# Side-chain changes in a minibinder against a molybdenum cofactor carrier

The target is the molybdenum cofactor carrier from Gammaproteobacteria.

Target sequence: MFKMKRLPIPENSPLTIITGGQTGADRAGLDAAYRLRIPTSGYVPRGCKTENGPDFTLRRYNVVEHDSDKYQPRTVANIQHADVTVILSPKRNSKGTALTLDTCIEFNKPHIILSALDKKDENDALTFFHFFPHRIINIAGNRESVCPGLHVAAGKFLMNTLSMHLKEKGWLKPDITRRAPGHFSFTGD

Starting binder sequence: MAYFDPEEIQSLGEQLVRYLEEHGMTFEEFLERARREGKPEPAALHQFDEQQIRAMYDHYRRRLAL

Predicted starting complex, target first:
Amino acid sequence: MFKMKRLPIPENSPLTIITGGQTGADRAGLDAAYRLRIPTSGYVPRGCKTENGPDFTLRRYNVVEHDSDKYQPRTVANIQHADVTVILSPKRNSKGTALTLDTCIEFNKPHIILSALDKKDENDALTFFHFFPHRIINIAGNRESVCPGLHVAAGKFLMNTLSMHLKEKGWLKPDITRRAPGHFSFTGD
Amino acid sequence: MAYFDPEEIQSLGEQLVRYLEEHGMTFEEFLERARREGKPEPAALHQFDEQQIRAMYDHYRRRLAL
């Protein structure tokens, strides 16, 4: 009767970014949030599995290993746990994207899919954030092998979009104060 | 509605702006009137709260600037 461990979401933060810990969009989400001092978490496969093998640097992002070592169970868990899901998939026809879309629809979870990652997409994402109240954003999308260069492109996109989102909300005027041990938040590069 | 379609939001924003122009009112006057009357005049907006209506208005205006 043991339930899945809860994600360690800070009660006093207005925003947390979670991802599945994969390469590409997932890693871009963690890295962008880290640079903007937005708390991170997310369910990742047991063993911190990625397409490049185990990646234990994920532990710096306050992730929780799922009981399963498969990608699908933690994708579902992250969608269910988040308030909204942003899907960064220039290659819309991937199996991972299809699972994410189907899961969002099944659980009636607000979601947006973005492919060009341009100024129009930035505007659409910002409108999406204003339209649906949220504290927890799940970032999903292509893995790096499906869309080479996505980690860089999605990182730039999320740096622009999330920073503007924080500004519009009046959230997180950066205090230079460091987070407590076990949390990871930088404005640096 | 969990699915977010930016084109539907754009269309609703257009309807809102057209209403404002037809009645010679600002967006803030529109919100004040909607609060007083308990719902917005255009029926297409009845299912949305003030935060969502503001998001539609801002979305439309931002797209015009692109």

All structures and binding effects described here come from prediction, and none has been measured.

## Helix 3 and the adjoining tail

The first mutant, Arg62→Met in the binder's third helix, is computed to be about neutral. Arginine hydrogen-bonds to target Asn123 and Thr127 and rests against Asn123, whereas methionine only grazes Asn123. Those hydrogen bonds apparently add little, perhaps because water competes for the same groups. The starting design remains the incumbent.

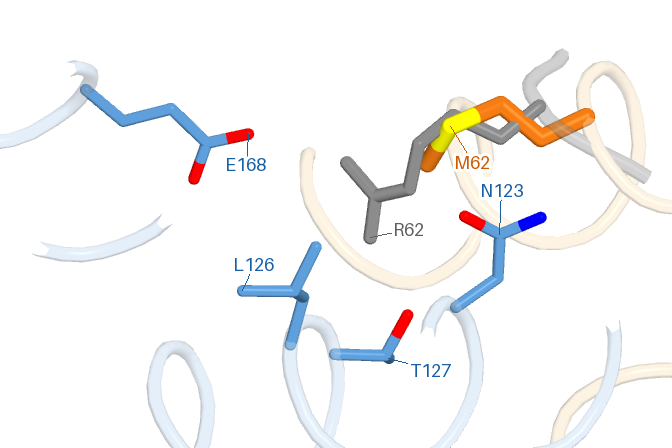
Arg62→Met near target Asn123, Leu126, Thr127 and Glu168, with the old side chain in gray, the new one in orange and target residues in blue. The close-ups each come from a single predicted structure, whose polar contacts are dashed; the text goes by what most predictions agree on, which may be fewer bonds.

Met56→Ile, in the same helix, is computed to be favorable. Both side chains lie against target Phe131, but the branched, less flexible isoleucine may lose less freedom in doing so. Binder Arg62 also trades its hydrogen bonds for a salt bridge to target Glu168. This mutant becomes the incumbent.

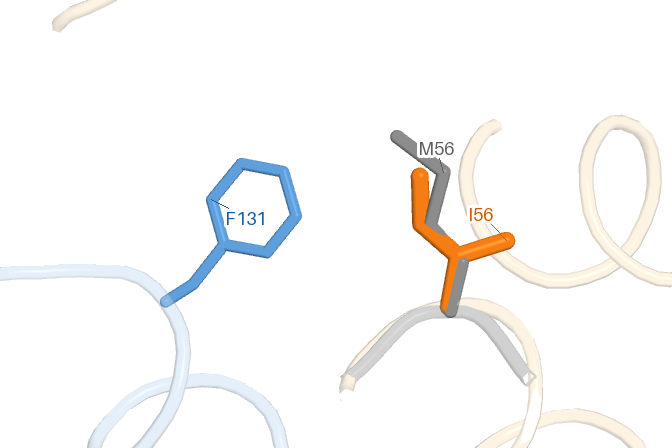
Met56→Ile beside target Phe131.

Pairing Arg62→Ser with Leu66→Trp at the binder's C-terminus is computed to be unfavorable. Serine gives up the bridge to target Glu168 and hardly reaches Asn123. Tryptophan keeps leucine's contact with target Lys119 but loses that with Lys120. Either loss could matter, and Ile56 remains the only change retained.

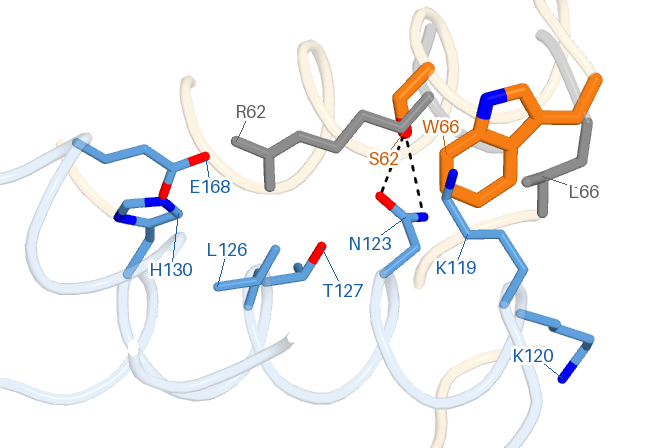
Arg62→Ser and Leu66→Trp with target Lys119, Lys120, Asn123, Thr127 and Glu168.

Gln52→Phe, in helix 3, is computed to be strongly unfavorable. Glutamine lies against target Phe131 and hydrogen-bonds to its backbone, while the mutant yields no reliable bound arrangement. A phenyl ring cannot form that bond and may be too bulky for the space, although the cause remains uncertain.

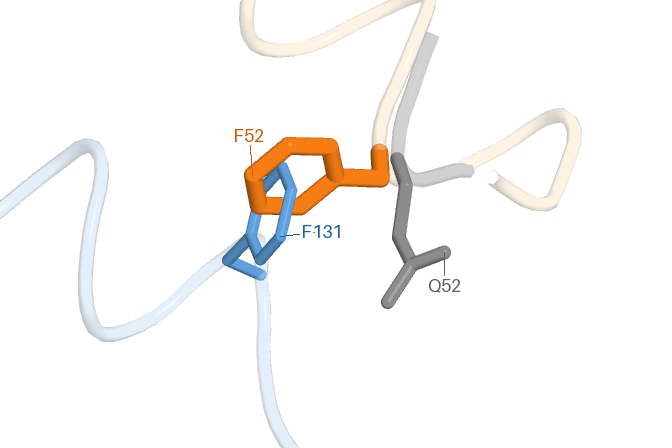
Gln52→Phe near target Phe131, with the mutant overlaid on the incumbent's pose.

## The N-terminal loop and helix 3

For Phe4→His in the N-terminal loop together with Gln52→Trp, the computed effect is strongly unfavorable. Binder Phe4 sits in a largely hydrophobic patch formed by target Ile112, Thr127, Phe128, Phe131 and Phe132, a setting that probably suits polar histidine poorly. Tryptophan again puts a large ring where Gln52 meets target Phe131. The mutant cannot be placed with confidence, and either change could be responsible.

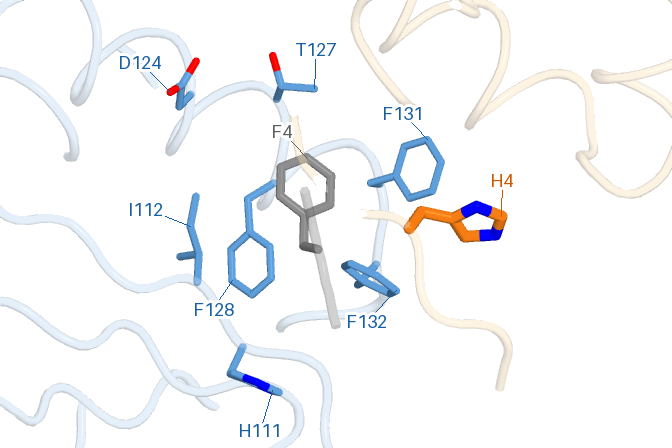
Phe4→His among target Ile112, Thr127, Phe128, Phe131 and Phe132, with the mutant overlaid on the incumbent's pose.

Phe4→Ile with Arg63→Trp in helix 3 is computed to make little difference. Isoleucine still meets the three target phenylalanines but no longer reaches Ile112 or Thr127. Tryptophan only brushes target Asn123, removing both a salt bridge to Asp124 and a like-charge approach to Lys120. Gains and losses may cancel, and the incumbent stands.

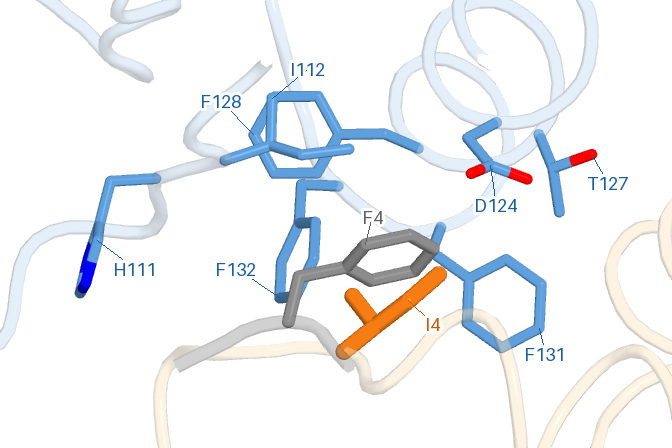
Phe4→Ile among target Ile112, Thr127, Phe128, Phe131 and Phe132.

The combination of Ala2→Ile in the loop and Gln51→Glu in helix 3 is computed to be strongly favorable. Gln51 hydrogen-bonds to the backbone of target His130. Glutamate instead lies against His130, hydrogen-bonds to it and forms a salt bridge with target Lys169. Ile2 keeps alanine's contact with target Asn108, but not its contact with Lys109 or its backbone hydrogen bond to His111.

Elsewhere, binder His59 moves its hydrogen bond from target Thr127 to Asp124, Arg62 regains one to Asn123, and Gln52 loses its bond to the Phe131 backbone. The new charge pair is a plausible source of the gain, but neither change is tested alone. Both join Ile56 in the new incumbent.

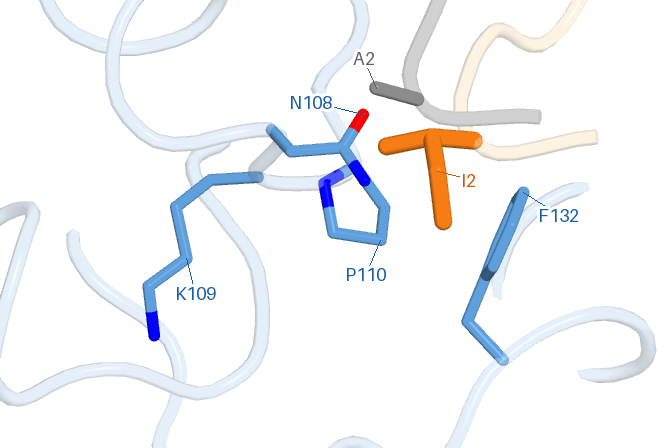
Ala2→Ile near target Asn108, Lys109, Pro110 and Phe132.

Ile2→Val with Gln52→Glu is computed to be strongly unfavorable. Valine touches target Lys109 and Pro110 as well as Asn108, and glutamate still lies against Phe131, so lost contact at these positions does not explain the result. A negative charge beside that aromatic ring, and next to binder Glu51, may be costly, though the valine could also contribute.

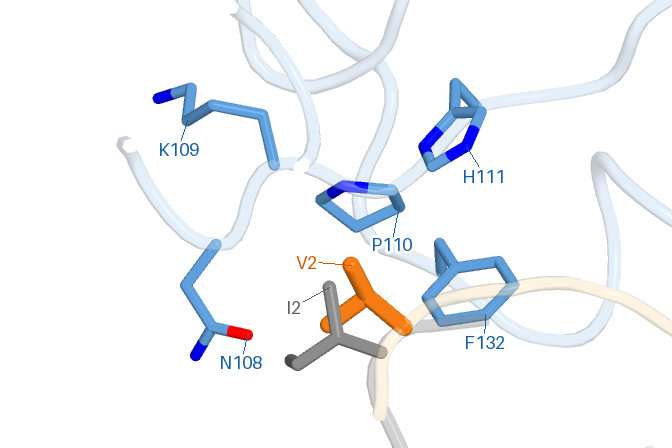
Ile2→Val near target Asn108, Lys109, Pro110, His111 and Phe132.

## Helix 2 and the loop leading to helix 3

On its own, the loop change Phe48→Tyr is computed to be unfavorable. Either ring rests on target Phe131, but the added hydroxyl may be hard to accommodate at a nonpolar contact. Binder His59 also lets go of target Asn123 and moves its hydrogen bond from Asp124 back to Thr127. Phe48 is retained.

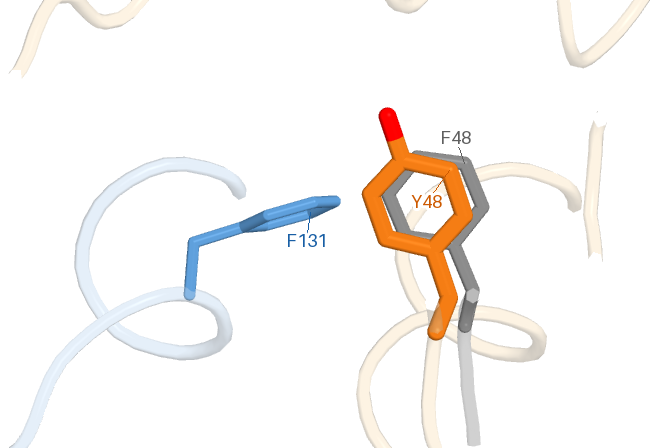
Phe48→Tyr beside target Phe131.

In helix 2, Phe27→Leu is computed to be unfavorable. Neither side chain makes lasting contact with the target. Binder Gln52 regains its hydrogen bond to the backbone of target Phe131, and binder Ala55 meets that residue, so the contacts do not explain the loss. The smaller leucine might support the binder's fold less well.

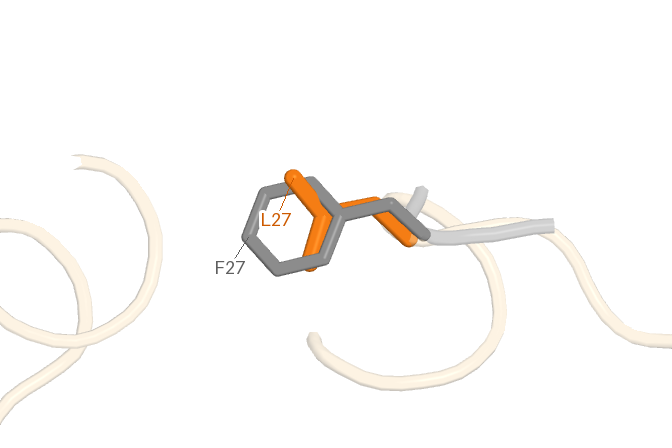
Phe27→Leu, with the incumbent overlaid on the mutant's pose and no target residue close enough to draw.

The computed effect of Glu37→Leu, further along helix 2, is also unfavorable. Both residues stay clear of the target, and binder Gln52 and Ala55 gain the same contacts with target Phe131 as in the preceding mutant. Removing a charge could disturb the binder itself, but the interface offers no explanation.

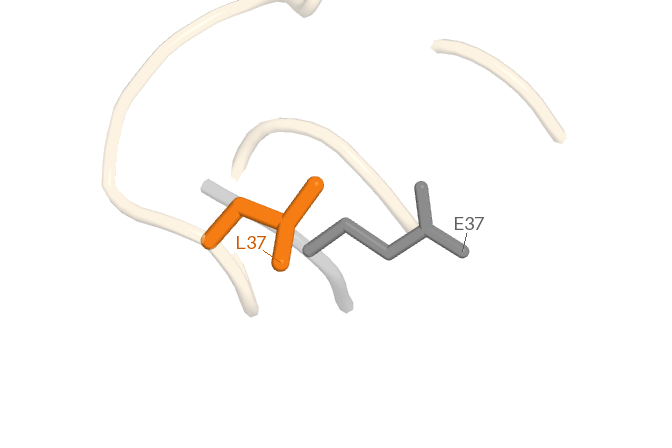
Glu37→Leu, with no target residue close enough to draw.

Two loop changes, His46→Arg and Phe48→Tyr, are together computed to be unfavorable. Position 46 has no persistent target contact with either side chain, and Tyr48 stays on target Phe131. Binder His59 again loses its hydrogen bond to target Asp124. Since tyrosine is unfavorable alone, this mutant says little about the arginine.

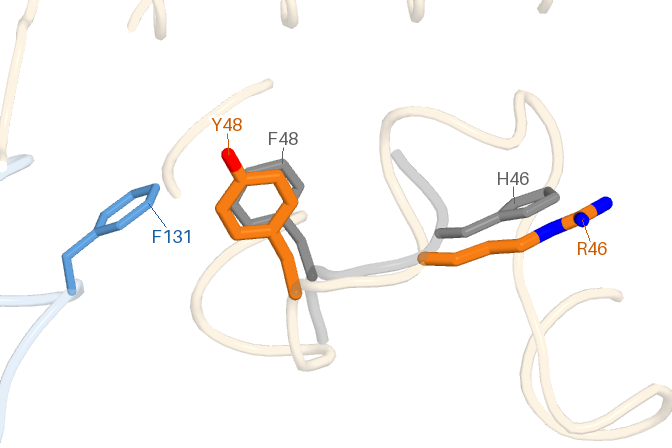
His46→Arg and Phe48→Tyr with target Phe131.

His46→Arg combined with Asp58→Tyr in helix 3 is computed to be unfavorable. Arg46 remains out of contact, and tyrosine loses the faint touch that aspartate has with target Asn123. The pair makes the binder more positive without gaining a partner for either side chain, while binder His59 switches its hydrogen bond from target Asp124 to Thr127. The incumbent is unchanged.

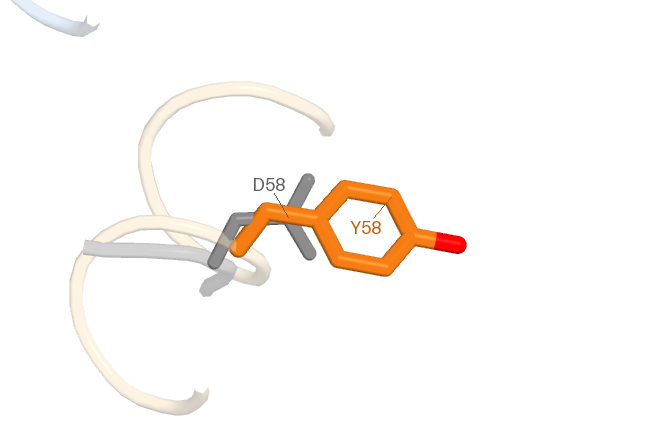
Asp58→Tyr, with no target residue close enough to draw.

## The flanks of the interface and supporting positions

Tyr3→Val in the N-terminal loop, made with Arg62→Gln, is computed to be unfavorable. Tyrosine lies against target Ile105 and His111, and the shorter valine holds neither. Glutamine still rests on target Asn123 but lacks arginine's hydrogen bond to it and the salt bridge to Glu168. Both flanks lose contact, so the cost cannot be assigned to one.

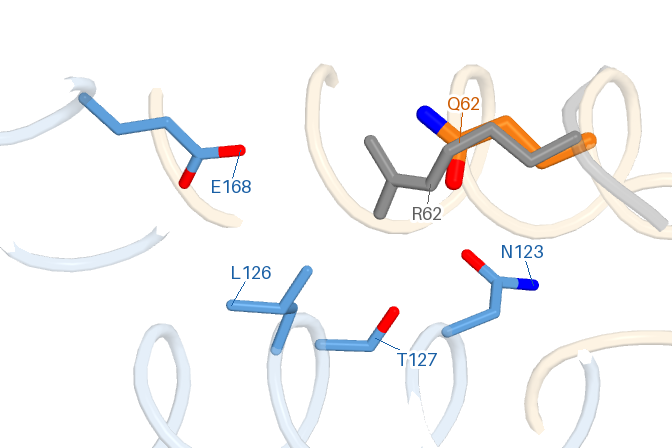
Arg62→Gln near target Asn123, Leu126, Thr127 and Glu168.

When Phe27→Leu and Phe48→Tyr are combined, the computed result is unfavorable, as it is for each separately. Leu27 stays away from the target, Tyr48 remains on target Phe131, and binder His59 rearranges as it does with tyrosine alone. Neither change rescues the other.

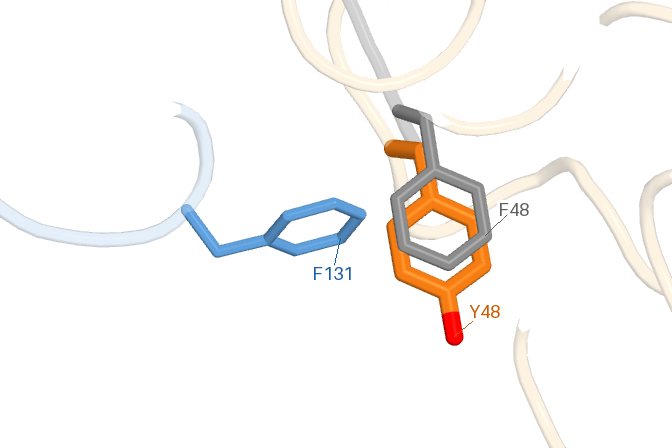
Phe48→Tyr beside target Phe131 in the double mutant.

His46→Arg by itself is computed to be unfavorable. Neither loop residue engages the target steadily, yet binder His59 leaves target Asn123 and exchanges its Asp124 hydrogen bond for one to Thr127. The effect is presumably indirect. That exchange is no simple guide to outcome, since the reverse occurs in the unfavorable Arg62→Ser and Leu66→Trp mutant.

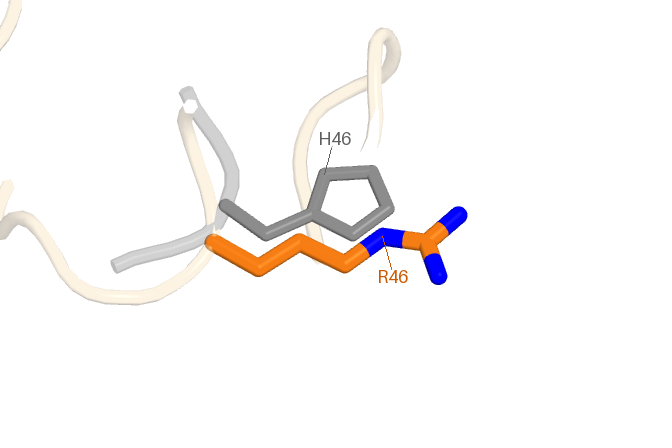
His46→Arg, with no target residue close enough to draw.

Near the end of helix 3, Arg63→Val is computed to be unfavorable. Valine only skims target Asn123, relieving the like-charge approach to Lys120 but forfeiting the salt bridge to Asp124. Tryptophan loses the same bridge in a neutral double mutant, so the bridge may not be the whole explanation. Valine's small size or weaker helix preference could also count.

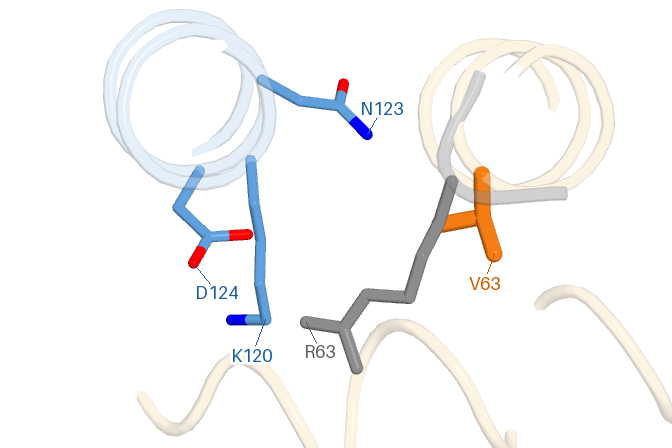
Arg63→Val near target Lys120, Asn123 and Asp124.

## What the predictions favor

The best design carries Ala2→Ile, Gln51→Glu and Met56→Ile. Together these changes are computed to be strongly favorable relative to the start, and the interface is predicted with confidence.

Final binder sequence: MIYFDPEEIQSLGEQLVRYLEEHGMTFEEFLERARREGKPEPAALHQFDEEQIRAIYDHYRRRLAL

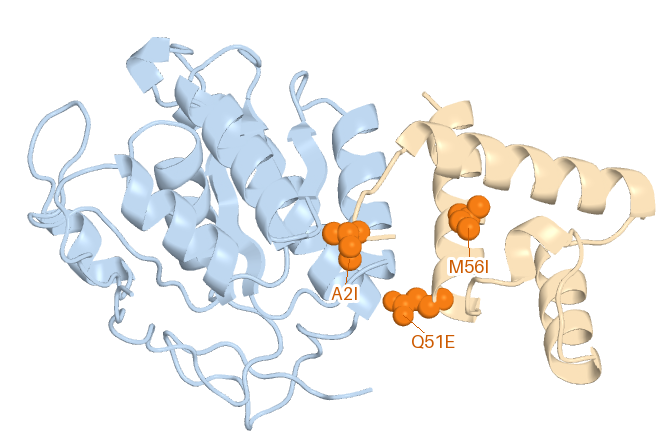
The final complex, with the target in pale blue, the binder in pale orange and the side chains that differ from the start as orange spheres.

The predictions favor a largely nonpolar surround for target Phe131, supplied by binder Phe4, Ile9, Phe48 and Ile56. Isoleucine is preferred to methionine at 56, and phenylalanine to tyrosine at 48. Position 4 appears to need a hydrophobic side chain, with isoleucine tolerated in one pairing. Glutamine is best kept at 52, since every mutant with an aromatic ring or a negative charge there is computed to be strongly unfavorable.

Around this center, the favored design matches the target's charges, with binder Glu51 at target His130 and Lys169, Arg63 at Asp124, and Arg62 at Glu168. The support for Glu51 is shared with Ile2, and Arg62 is replaceable by methionine in the starting design. Binder His59 lies along target Asn123, Asp124 and Thr127, while Tyr3 and Leu66 cover the edges, though none of the three is changed in isolation.

Finally, the predictions argue against treating positions outside the interface as free to vary. Binder Phe27, Glu37 and His46 make no lasting target contact, yet the replacement tried at each is computed to be unfavorable.